Target, a DUF952 domain-containing protein: MSASEIYKIINKDEWAAAEAAGVFKGASIDLTDGYIHFSTPAQAPETAALHFTGQEGLLLVSVSTDALGDALKWEASRGGDLFPHLYAPLEMSHVTRVDDLPVGTDGKHLFPAHVAAVGESS

Starting nanobody binder, numbered sequentially along its chain: EVQLVESGGGLVQAGGSLRLSCVASGITIRDLAIAWYRQPPGNERDWVATIRGERTRYADSVKGRFTVSRDNAKNTLYLQMNSLEPEDTATYYCWDWTNDIWGQGTLVTVSS

Co-folded model of the target and the binder:
């Protein structure tokens, strides 16, 4: 159900603005919904495939769930799986690492090895 | 000019109730994601509750005691706080997630 790390896929220019501000308040869909959408290690490749196929200039932002407290909720979406939703802005101090998420020749994104390793264990 | 203005704070005895209001002007709140936050003295702001359309969500610390609601005709968000405890003492803010607008806050003090 819960994972120790969760991930946000985001455009690098948008993330640079968040870094400059010291806080990420959400992408467009997050602002509309009233929470920040994240993915588990197991969910992140599917999220990229469904919503980001072929897009360049993306980053994978890693966040420790331990830092997020009561504002992190695990909620069912279409399909019945639980997805992590953060009902607060994301503080930069809670971000553990940021990786490039390059697009491969087939239009699918190339995930860092540590995401696959975590997904296999969880 | 877009503004959110909280009111209804004050001093209340433990076990009591209080209803906060957040009046919006310059925007229509009907379809917005709007949240209540609180900042206890000397601490960071904590999420309390969010309303978006018909959907409401609550922090575990307030679930069952606090209720968020909206009156579209008055363009006002409410937070009904029941069974108040001293740990609920804080400045309470409303935040328009969609437009990134905060109110100025209203102080709630719960005494034993």
């Amino acid at each position: 159900m819960s994972a120790s790390e969760i991930y946000k896929i985001i455009n690098k220019d948008e993330w640079a603005a968040a870094e400059a501000a010291g806080v990420f308040k959400g992408a467009s869909i997050d602002l509309t919904d009233g929470y920040i959408h994240f993915s588990t290690p197991a969910q992140a490749p599917e999220t990229a495939a469904l919503h980001f196929t072929g897009q360049e200039g993306l980053l994978l932002v890693s966040v420790s769930t331990d830092a997020l407290g009561d504002a992190l909720k695990w909620e069912a979406s279409r399909g019945g799986d639980l997805f992590p939703h953060l009902y607060a802005p994301l503080e930069m101090s809670h971000v553990t690492r940021v990786d490039d998420l390059p697009v491969g020749t087939d239009g699918k994104h190339l995930f860092p090895a540590h995401v696959a390793a975590v997904g296999e264990s969880s | 000019e877009v503004q959110l203005v909280e009111s209804g704070g004050g001093l209340v005895q433990a076990g009591g109730s209080l209803r906060l209001s957040c009046v919006a002007s310059g925007i229509t709140i009907r379809d917005l994601a709007i949240a209540w936050y609180r900042q206890p003295p000397g601490n960071e702001r904590d999420w309390v509750a969010t309303i978006r359309g018909e959907r409401t969500r609550y922090a575990d610390s307030v679930k069952g005691r606090f209720t968020v609601s909206r009156d579209n005709a008055k363009n006002t968000l409410y937070l009904q706080m029941n069974s108040l405890e001293p740990e609920d003492t804080a400045t309470y803010y409303c935040w328009d997630w969609t437009n990134d607008i905060w109110g100025q806050g209203t102080l709630v003090t719960v005494s034993s």

All structures and binding effects described here are computed predictions, and none has been measured.

## Design 1

How does R57I with A59D, both in the binder's CDR2, look for binding?

Result: Poor; predicted binding deteriorates, and the starting design remains the running best. Binder R57 lies against target E75 and Y87 and forms a salt bridge with E75, while A59 grazes target D70 and K73. The variant cannot be placed reliably, but losing that bridge and putting an acid near D70 could both be costly.

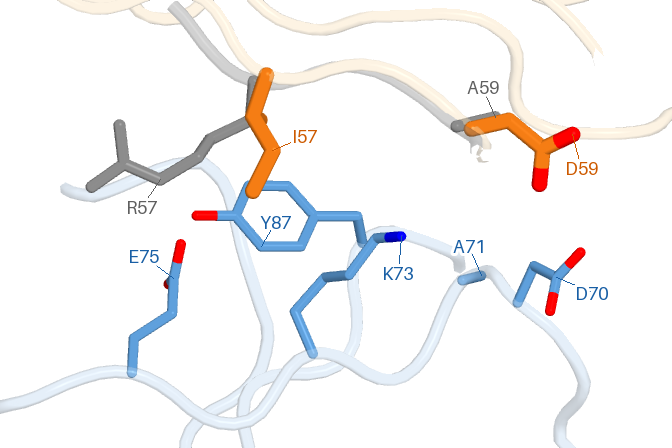
R57I and A59D near target D70, K73, E75 and Y87, with old side chains gray, new ones orange and target residues blue. The close-ups each come from a single predicted structure, whose polar contacts are dashed; a bond that most other predictions lack is treated as absent in the text.

## Design 2

What do R52K, R55G, Y58P and W97R together do to affinity for the target?

Result: They sharply reduce predicted affinity, leaving no dependable pose. Binder W97, in CDR3, nestles among target L31, G34, Y35, I36, Y87 and A88, a largely nonpolar patch that probably suits arginine poorly. The three original CDR2 residues all form hydrogen bonds with the target, so the blame may be shared.

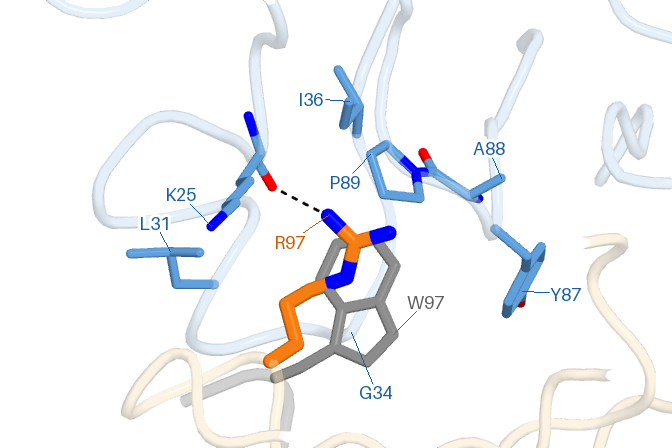
W97R among target L31, G34, I36, Y87 and A88.

## Design 3

Is the variant with R57N and D100Q a weaker or stronger partner for the target?

Result: Apparently neither, by prediction, so it is not carried forward. Binder N57 trades the salt bridge for hydrogen bonds to target E75 and Y87. In CDR3, Q100 gives up a salt bridge to target K25 but rests against K25 and L31, and binder W97 gains a hydrogen bond to the target's G34 backbone. The new contacts may offset the lost charge pairs.

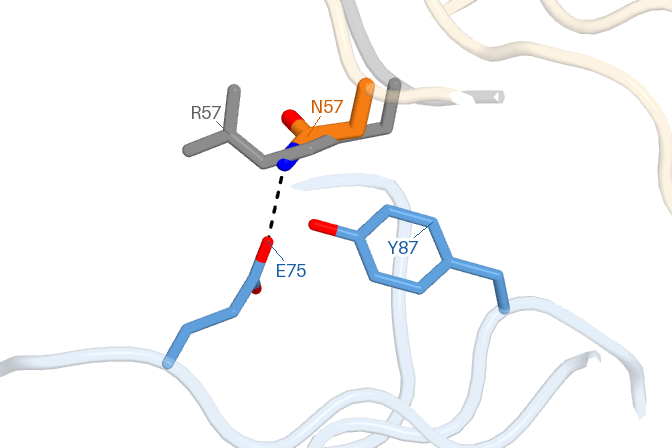
R57N beside target E75 and Y87.

## Design 4

Is the variant with T50V, R52K, Y58P and A59Y worse at binding than the running best?

Result: Yes, it is predicted to be far worse, and its placement is uncertain. Binder Y58 hydrogen-bonds to target K73 through its backbone, which proline could distort. Tyrosine at binder 59 might also crowd target D70 and K73, though none of these CDR2 substitutions is tested alone.

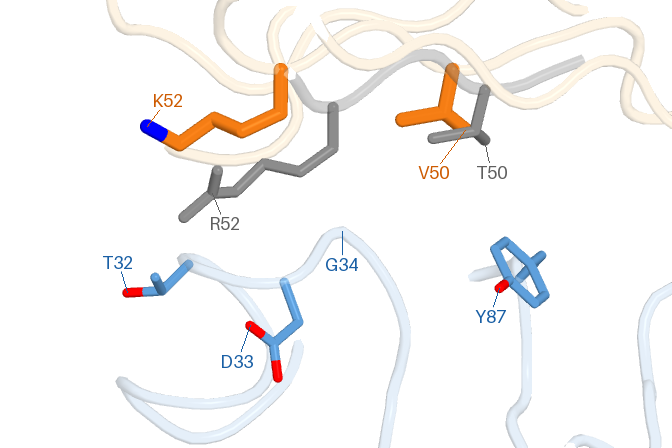
R52K and T50V near target T32, D33, G34 and Y87.

## Design 5

How does A33K with R55H look for binding?

Result: Very poor; modelled binding falls steeply, with no trustworthy pose. Binder A33, in CDR1, just reaches target residues 31 to 34, where a long lysine may not fit. Binder R55 hydrogen-bonds to target Y87 and the D33 backbone and leans on Y35, a span the shorter histidine may not cover.

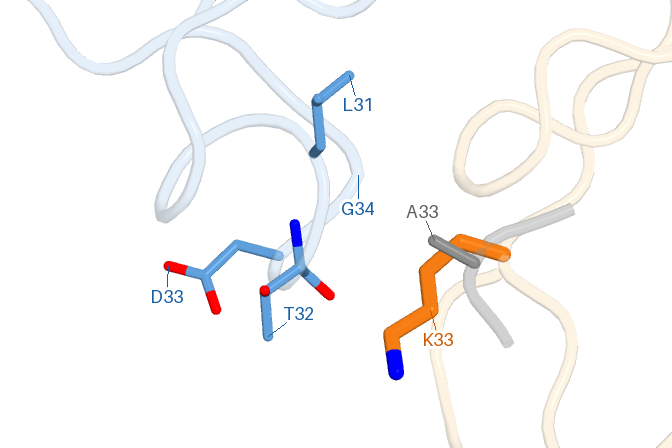
A33K beside target L31, T32, D33 and G34.

## Design 6

What does R55Y with D100N do to affinity?

Result: It greatly reduces computed affinity, and the new contacts cannot be read with confidence. Tyrosine lacks arginine's spread of hydrogen-bond donors for target D33 and Y87, and neutral asparagine cannot form a salt bridge with target K25. Design 3 tolerates losing that bridge, so its loss is an incomplete explanation.

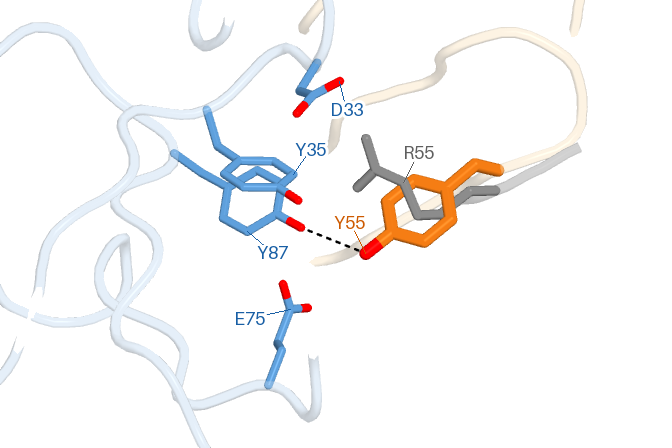
R55Y near target D33, Y35, E75 and Y87.

## Design 7

Do R55A and Y58M make the binder a weaker or stronger partner?

Result: Weaker, the prediction suggests, with no clear binding arrangement. Alanine at binder 55 cannot supply arginine's hydrogen bonds to target D33 and Y87, a plausible cost. Binder Y58 meets target K73 through its backbone, so the contacts say little about methionine's part.

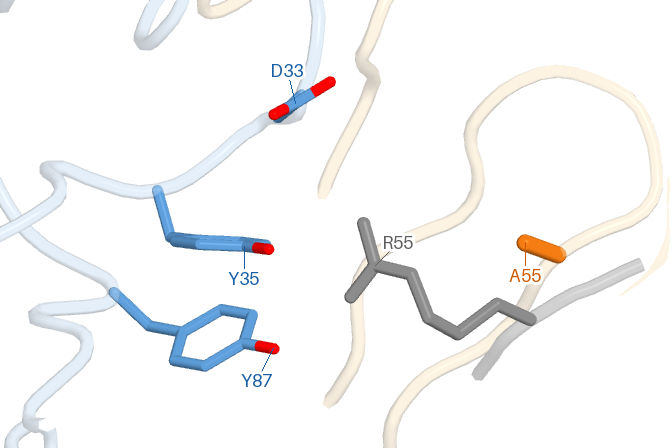
R55A near target D33, Y35 and Y87.

## Design 8

Does the variant with R55L, R57V, A59H and W95Y bind worse than the running best?

Result: Yes, predicted binding is worse, and the binder shifts on the target. Binder L55 and V57 still touch target Y87, but the arginines' hydrogen bonds and salt bridge are gone, and H59 finds no lasting contact. Binder Y95 hydrogen-bonds to target K25, while binder T50 replaces Y37 as partner to the target's Y87 backbone. These gains seem insufficient to repay the lost polar contacts.

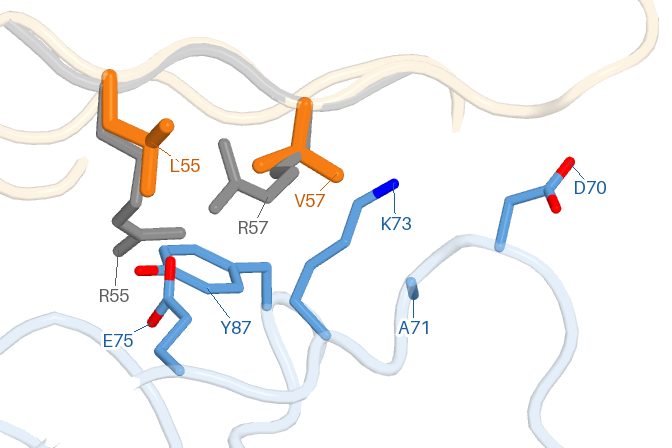
R57V and R55L near target A71, K73, E75 and Y87, with the old binder overlaid on the new pose.

## Design 9

How do T50I, R52D, R55D and T98V look for binding?

Result: Very poor; expected binding drops heavily, and no convincing complex emerges. Binder R52 and R55 donate hydrogen bonds to the backbone of target T32 and D33. Aspartate side chains cannot do this, and they bring negative charge toward target D33 and E75, so repulsion probably contributes.

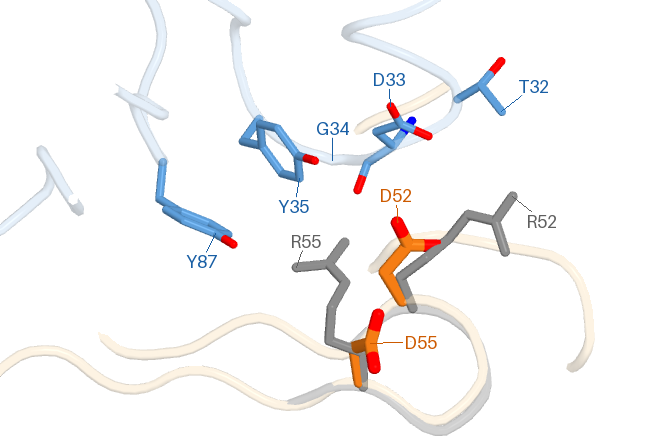
R52D and R55D, overlaid on the earlier pose, near target T32, D33, Y35 and Y87.

## Design 10

What happens to affinity with W97S and D100W?

Result: It is predicted to fall drastically, and the pose is unresolved. Serine is far too small to cover the surface that binder W97 occupies, including target L31, Y35, I36 and Y87. A tryptophan at binder 100, the position beside target K25, apparently does not compensate.

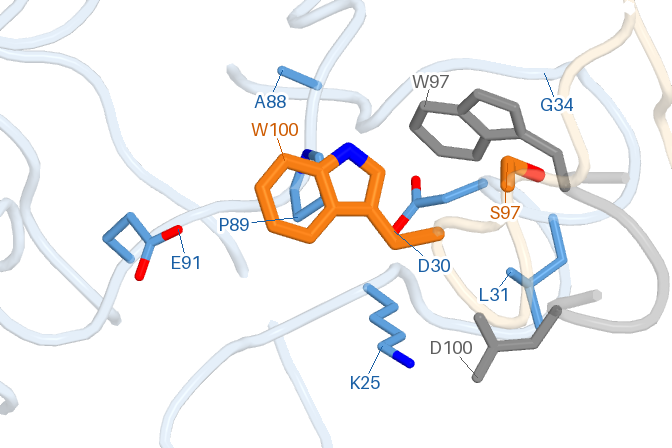
W97S and D100W near target K25, L31, G34, A88 and P89.

## Design 11

Is the variant with T50V, R55Y, T98S and D100E a weaker or stronger partner?

Result: Weaker, it appears from the model. Binder V50 and Y55 keep contact with target Y87, but Y55 loses arginine's hold on target D33 and Y35. Binder E100 touches target K25 and L31 without forming a salt bridge. These losses seem to outweigh new hydrogen bonds from binder S98 and W97 to the target backbone at L31 and G34.

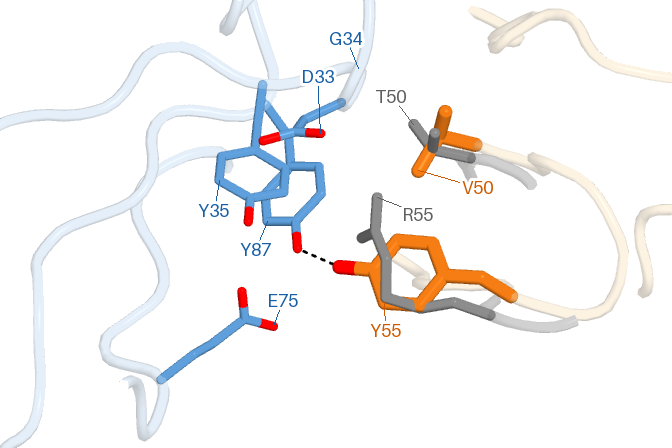
R55Y and T50V near target D33, Y35, E75 and Y87.

## Design 12

Is the variant with Y58I and D100N worse at binding than the running best?

Result: Yes, much worse by prediction, with no reliable placement. Binder N100 lacks the charge that pairs with target K25, and branched isoleucine might disturb the backbone bond from binder 58 to target K73. The contacts do not readily explain so large a drop.

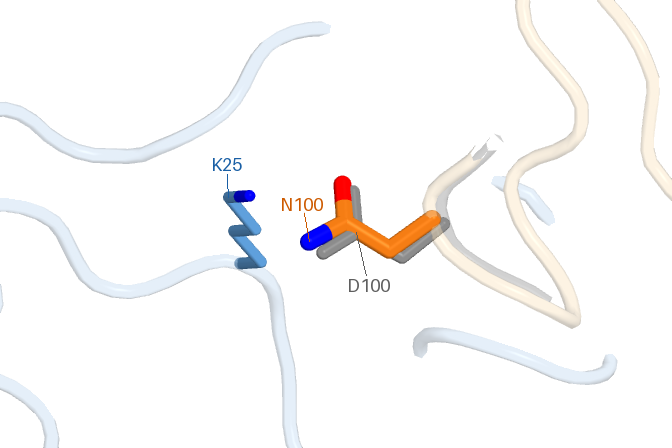
D100N, overlaid on the earlier pose, beside target K25.

## Design 13

How does R57G with Y58A look for binding?

Result: Very poor; computed binding deteriorates badly, and the pose is doubtful. Glycine removes the binder side chain that engages target E75 and Y87. Trimming two neighbours may also loosen the stretch of CDR2 whose backbone meets target K73.

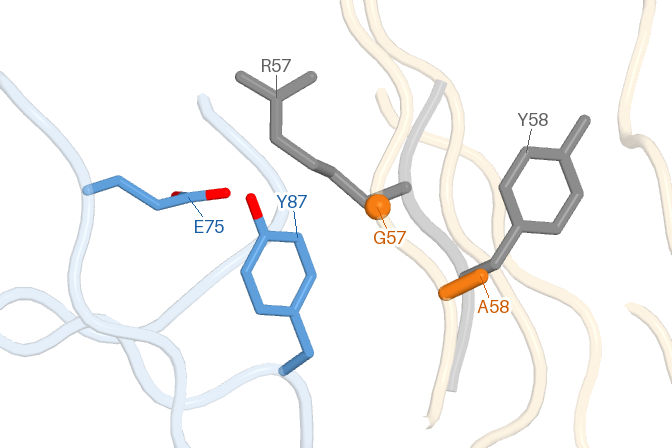
R57G and Y58A near target E75 and Y87.

## Design 14

What does T50S with T98L do to affinity?

Result: It raises predicted affinity greatly, and this design becomes the running best. Binder S50 sits against target Y87 as threonine does, and binder L98, like T98, only brushes target L31. The contacts therefore leave the gain unexplained. Serine may fit more easily against Y87, or leucine may steady CDR3, but their effects cannot be separated here.

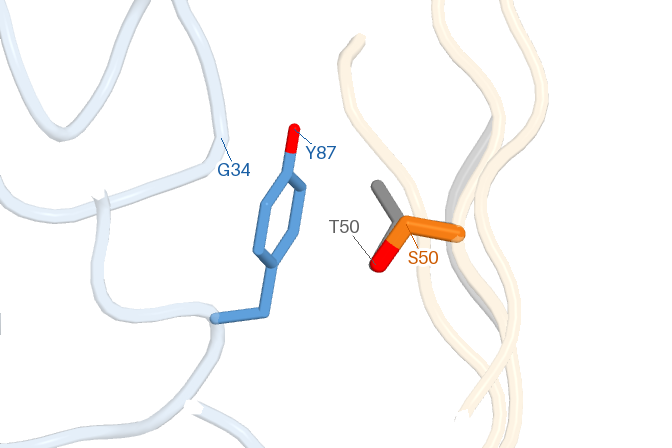
T50S beside target G34 and Y87.

## Design 15

Do S50T and D100F make the binder a weaker or stronger partner?

Result: Much weaker, the model suggests, so neither is kept. Binder T50 still touches target Y87, while F100 exchanges the salt bridge for packing against target V23, K25 and P89. Binder R57 also loses its packing against target E75. Restoring threonine may undo the previous gain, although phenylalanine could contribute in this setting.

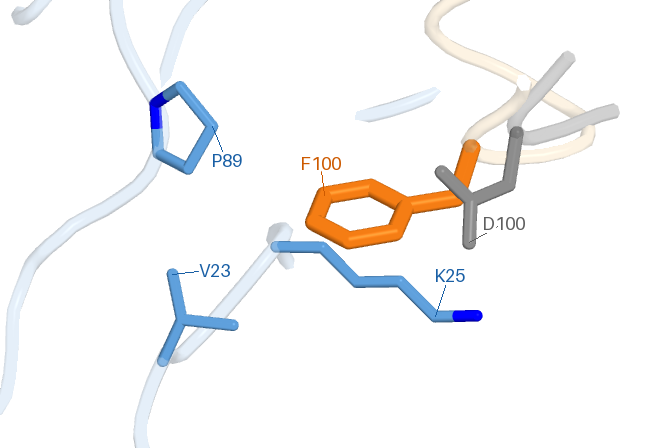
D100F beside target V23, K25 and P89.

## Design 16

Is the variant with W95F and D100F worse at binding than the running best?

Result: No, it is predicted to be better and becomes the running best. Binder F95 preserves tryptophan's contact with target P89, F100 lies against target K25 and P89, and binder W97 now reaches P89 too. Aromatic rings pack well on proline, which may outweigh the lost K25 salt bridge and lost packing by binder R57 and D60. F100 also appears in design 15, so its value may depend on having S50 or F95.

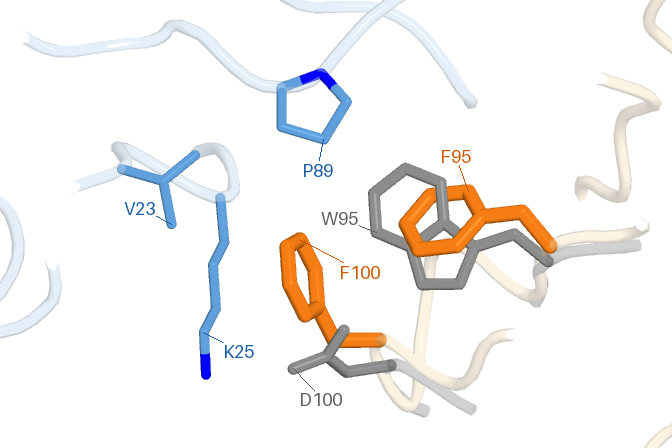
D100F and W95F near target V23, K25 and P89.

## Design 17

How does R52L with F100D look for binding?

Result: Very poor; predicted binding declines sharply, without a credible pose. Leucine cannot reproduce the hydrogen bond from binder R52 to the target's T32 backbone, and aspartate at binder 100 removes a ring from target K25 and P89. Either loss could matter.

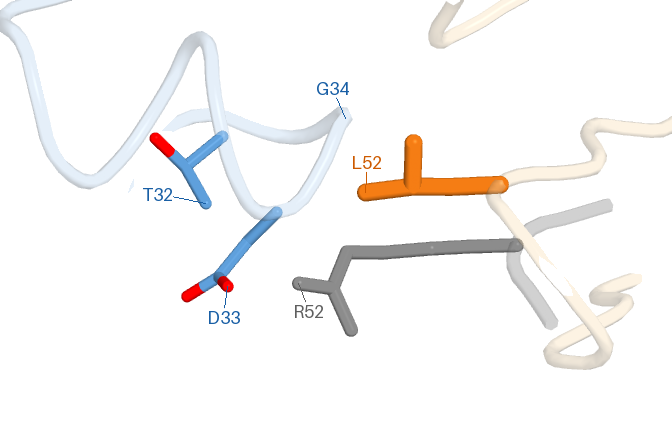
R52L beside target T32, D33 and G34.

## Design 18

What do S50I and W97V do to affinity?

Result: They severely reduce modelled affinity and leave the complex poorly defined. Valine is nonpolar, but it can match neither the broad packing of binder W97 nor the ring's capacity to hydrogen-bond with target G34. Isoleucine at binder 50 may also crowd target Y87.

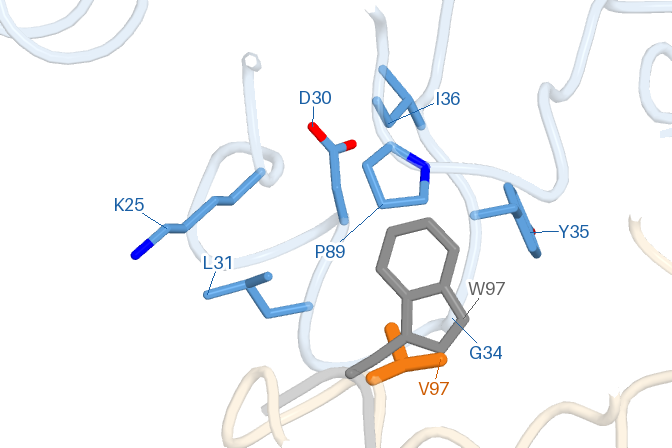
W97V, overlaid on the earlier pose, near target L31, G34, Y35, I36 and P89.

## Design 19

Is the variant with R52K, R55K, R57I and Y58H a weaker or stronger partner?

Result: Stronger, by prediction, and it becomes the running best. Binder K52 keeps the hydrogen bond to the target's T32 backbone, though with less packing. Binder R55 by now forms a salt bridge with target E75, which K55 retains while adding a hydrogen bond to Y87. Binder I57 gives up its own E75 bridge and rests on target K73 and Y87, and H58 preserves the backbone bond to K73. R57I also features in design 1, and may fare better here because binder 55 pairs with E75 or because A59D is absent.

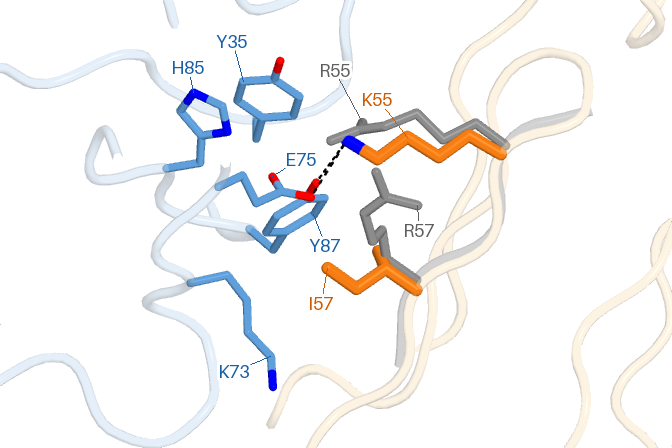
R55K and R57I near target Y35, K73, E75 and Y87.

## What this target wants

Design 19 is the best overall, carrying T50S, R52K, R55K, R57I, Y58H, W95F, T98L and D100F. It has a confidently modelled interface and is predicted to bind far better than the start.

Final sequence: EVQLVESGGGLVQAGGSLRLSCVASGITIRDLAIAWYRQPPGNERDWVASIKGEKTIHADSVKGRFTVSRDNAKNTLYLQMNSLEPEDTATYYCFDWLNFIWGQGTLVTVSS

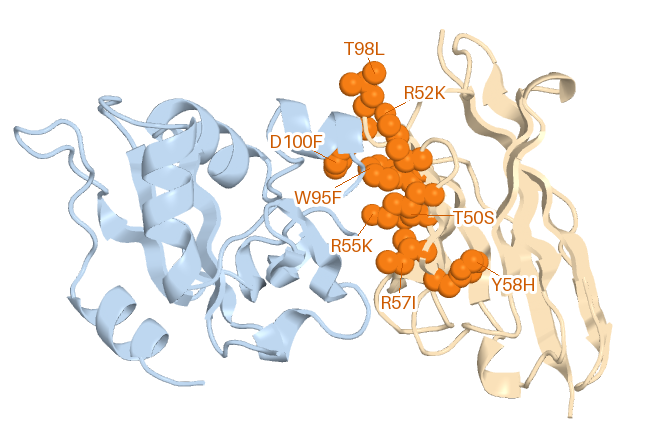
The whole final complex, with the target pale blue, the binder pale orange and side chains that differ from the start as orange spheres.

The predictions favor an aromatic CDR3. Binder W97 covers the patch formed by target L31, G34 to I36 and Y87 to P89, and phenylalanines at binder 95 and 100 join it around P89. Serine at binder 50, against target Y87, is favored together with leucine at binder 98, for reasons the contacts do not reveal.

In CDR2, the predictions favor long, positive hydrogen-bond donors at binder 52 and 55, facing the target's T32 backbone, E75 and Y87. Binder 57 can be arginine, asparagine or isoleucine in suitable company, each touching target Y87, while tyrosine or histidine at binder 58 keeps the backbone bond to target K73. Binder framework residues Y37, W47, D60 and S61 complete the interface but are never varied.

Designs fare worse in the predictions when they replace binder W97, remove the positive charge at 52 or 55, put proline or glycine in CDR2, or enlarge 33, 50 or 59. Because substitutions always arrive in groups, these cautions describe recurring patterns rather than isolated effects.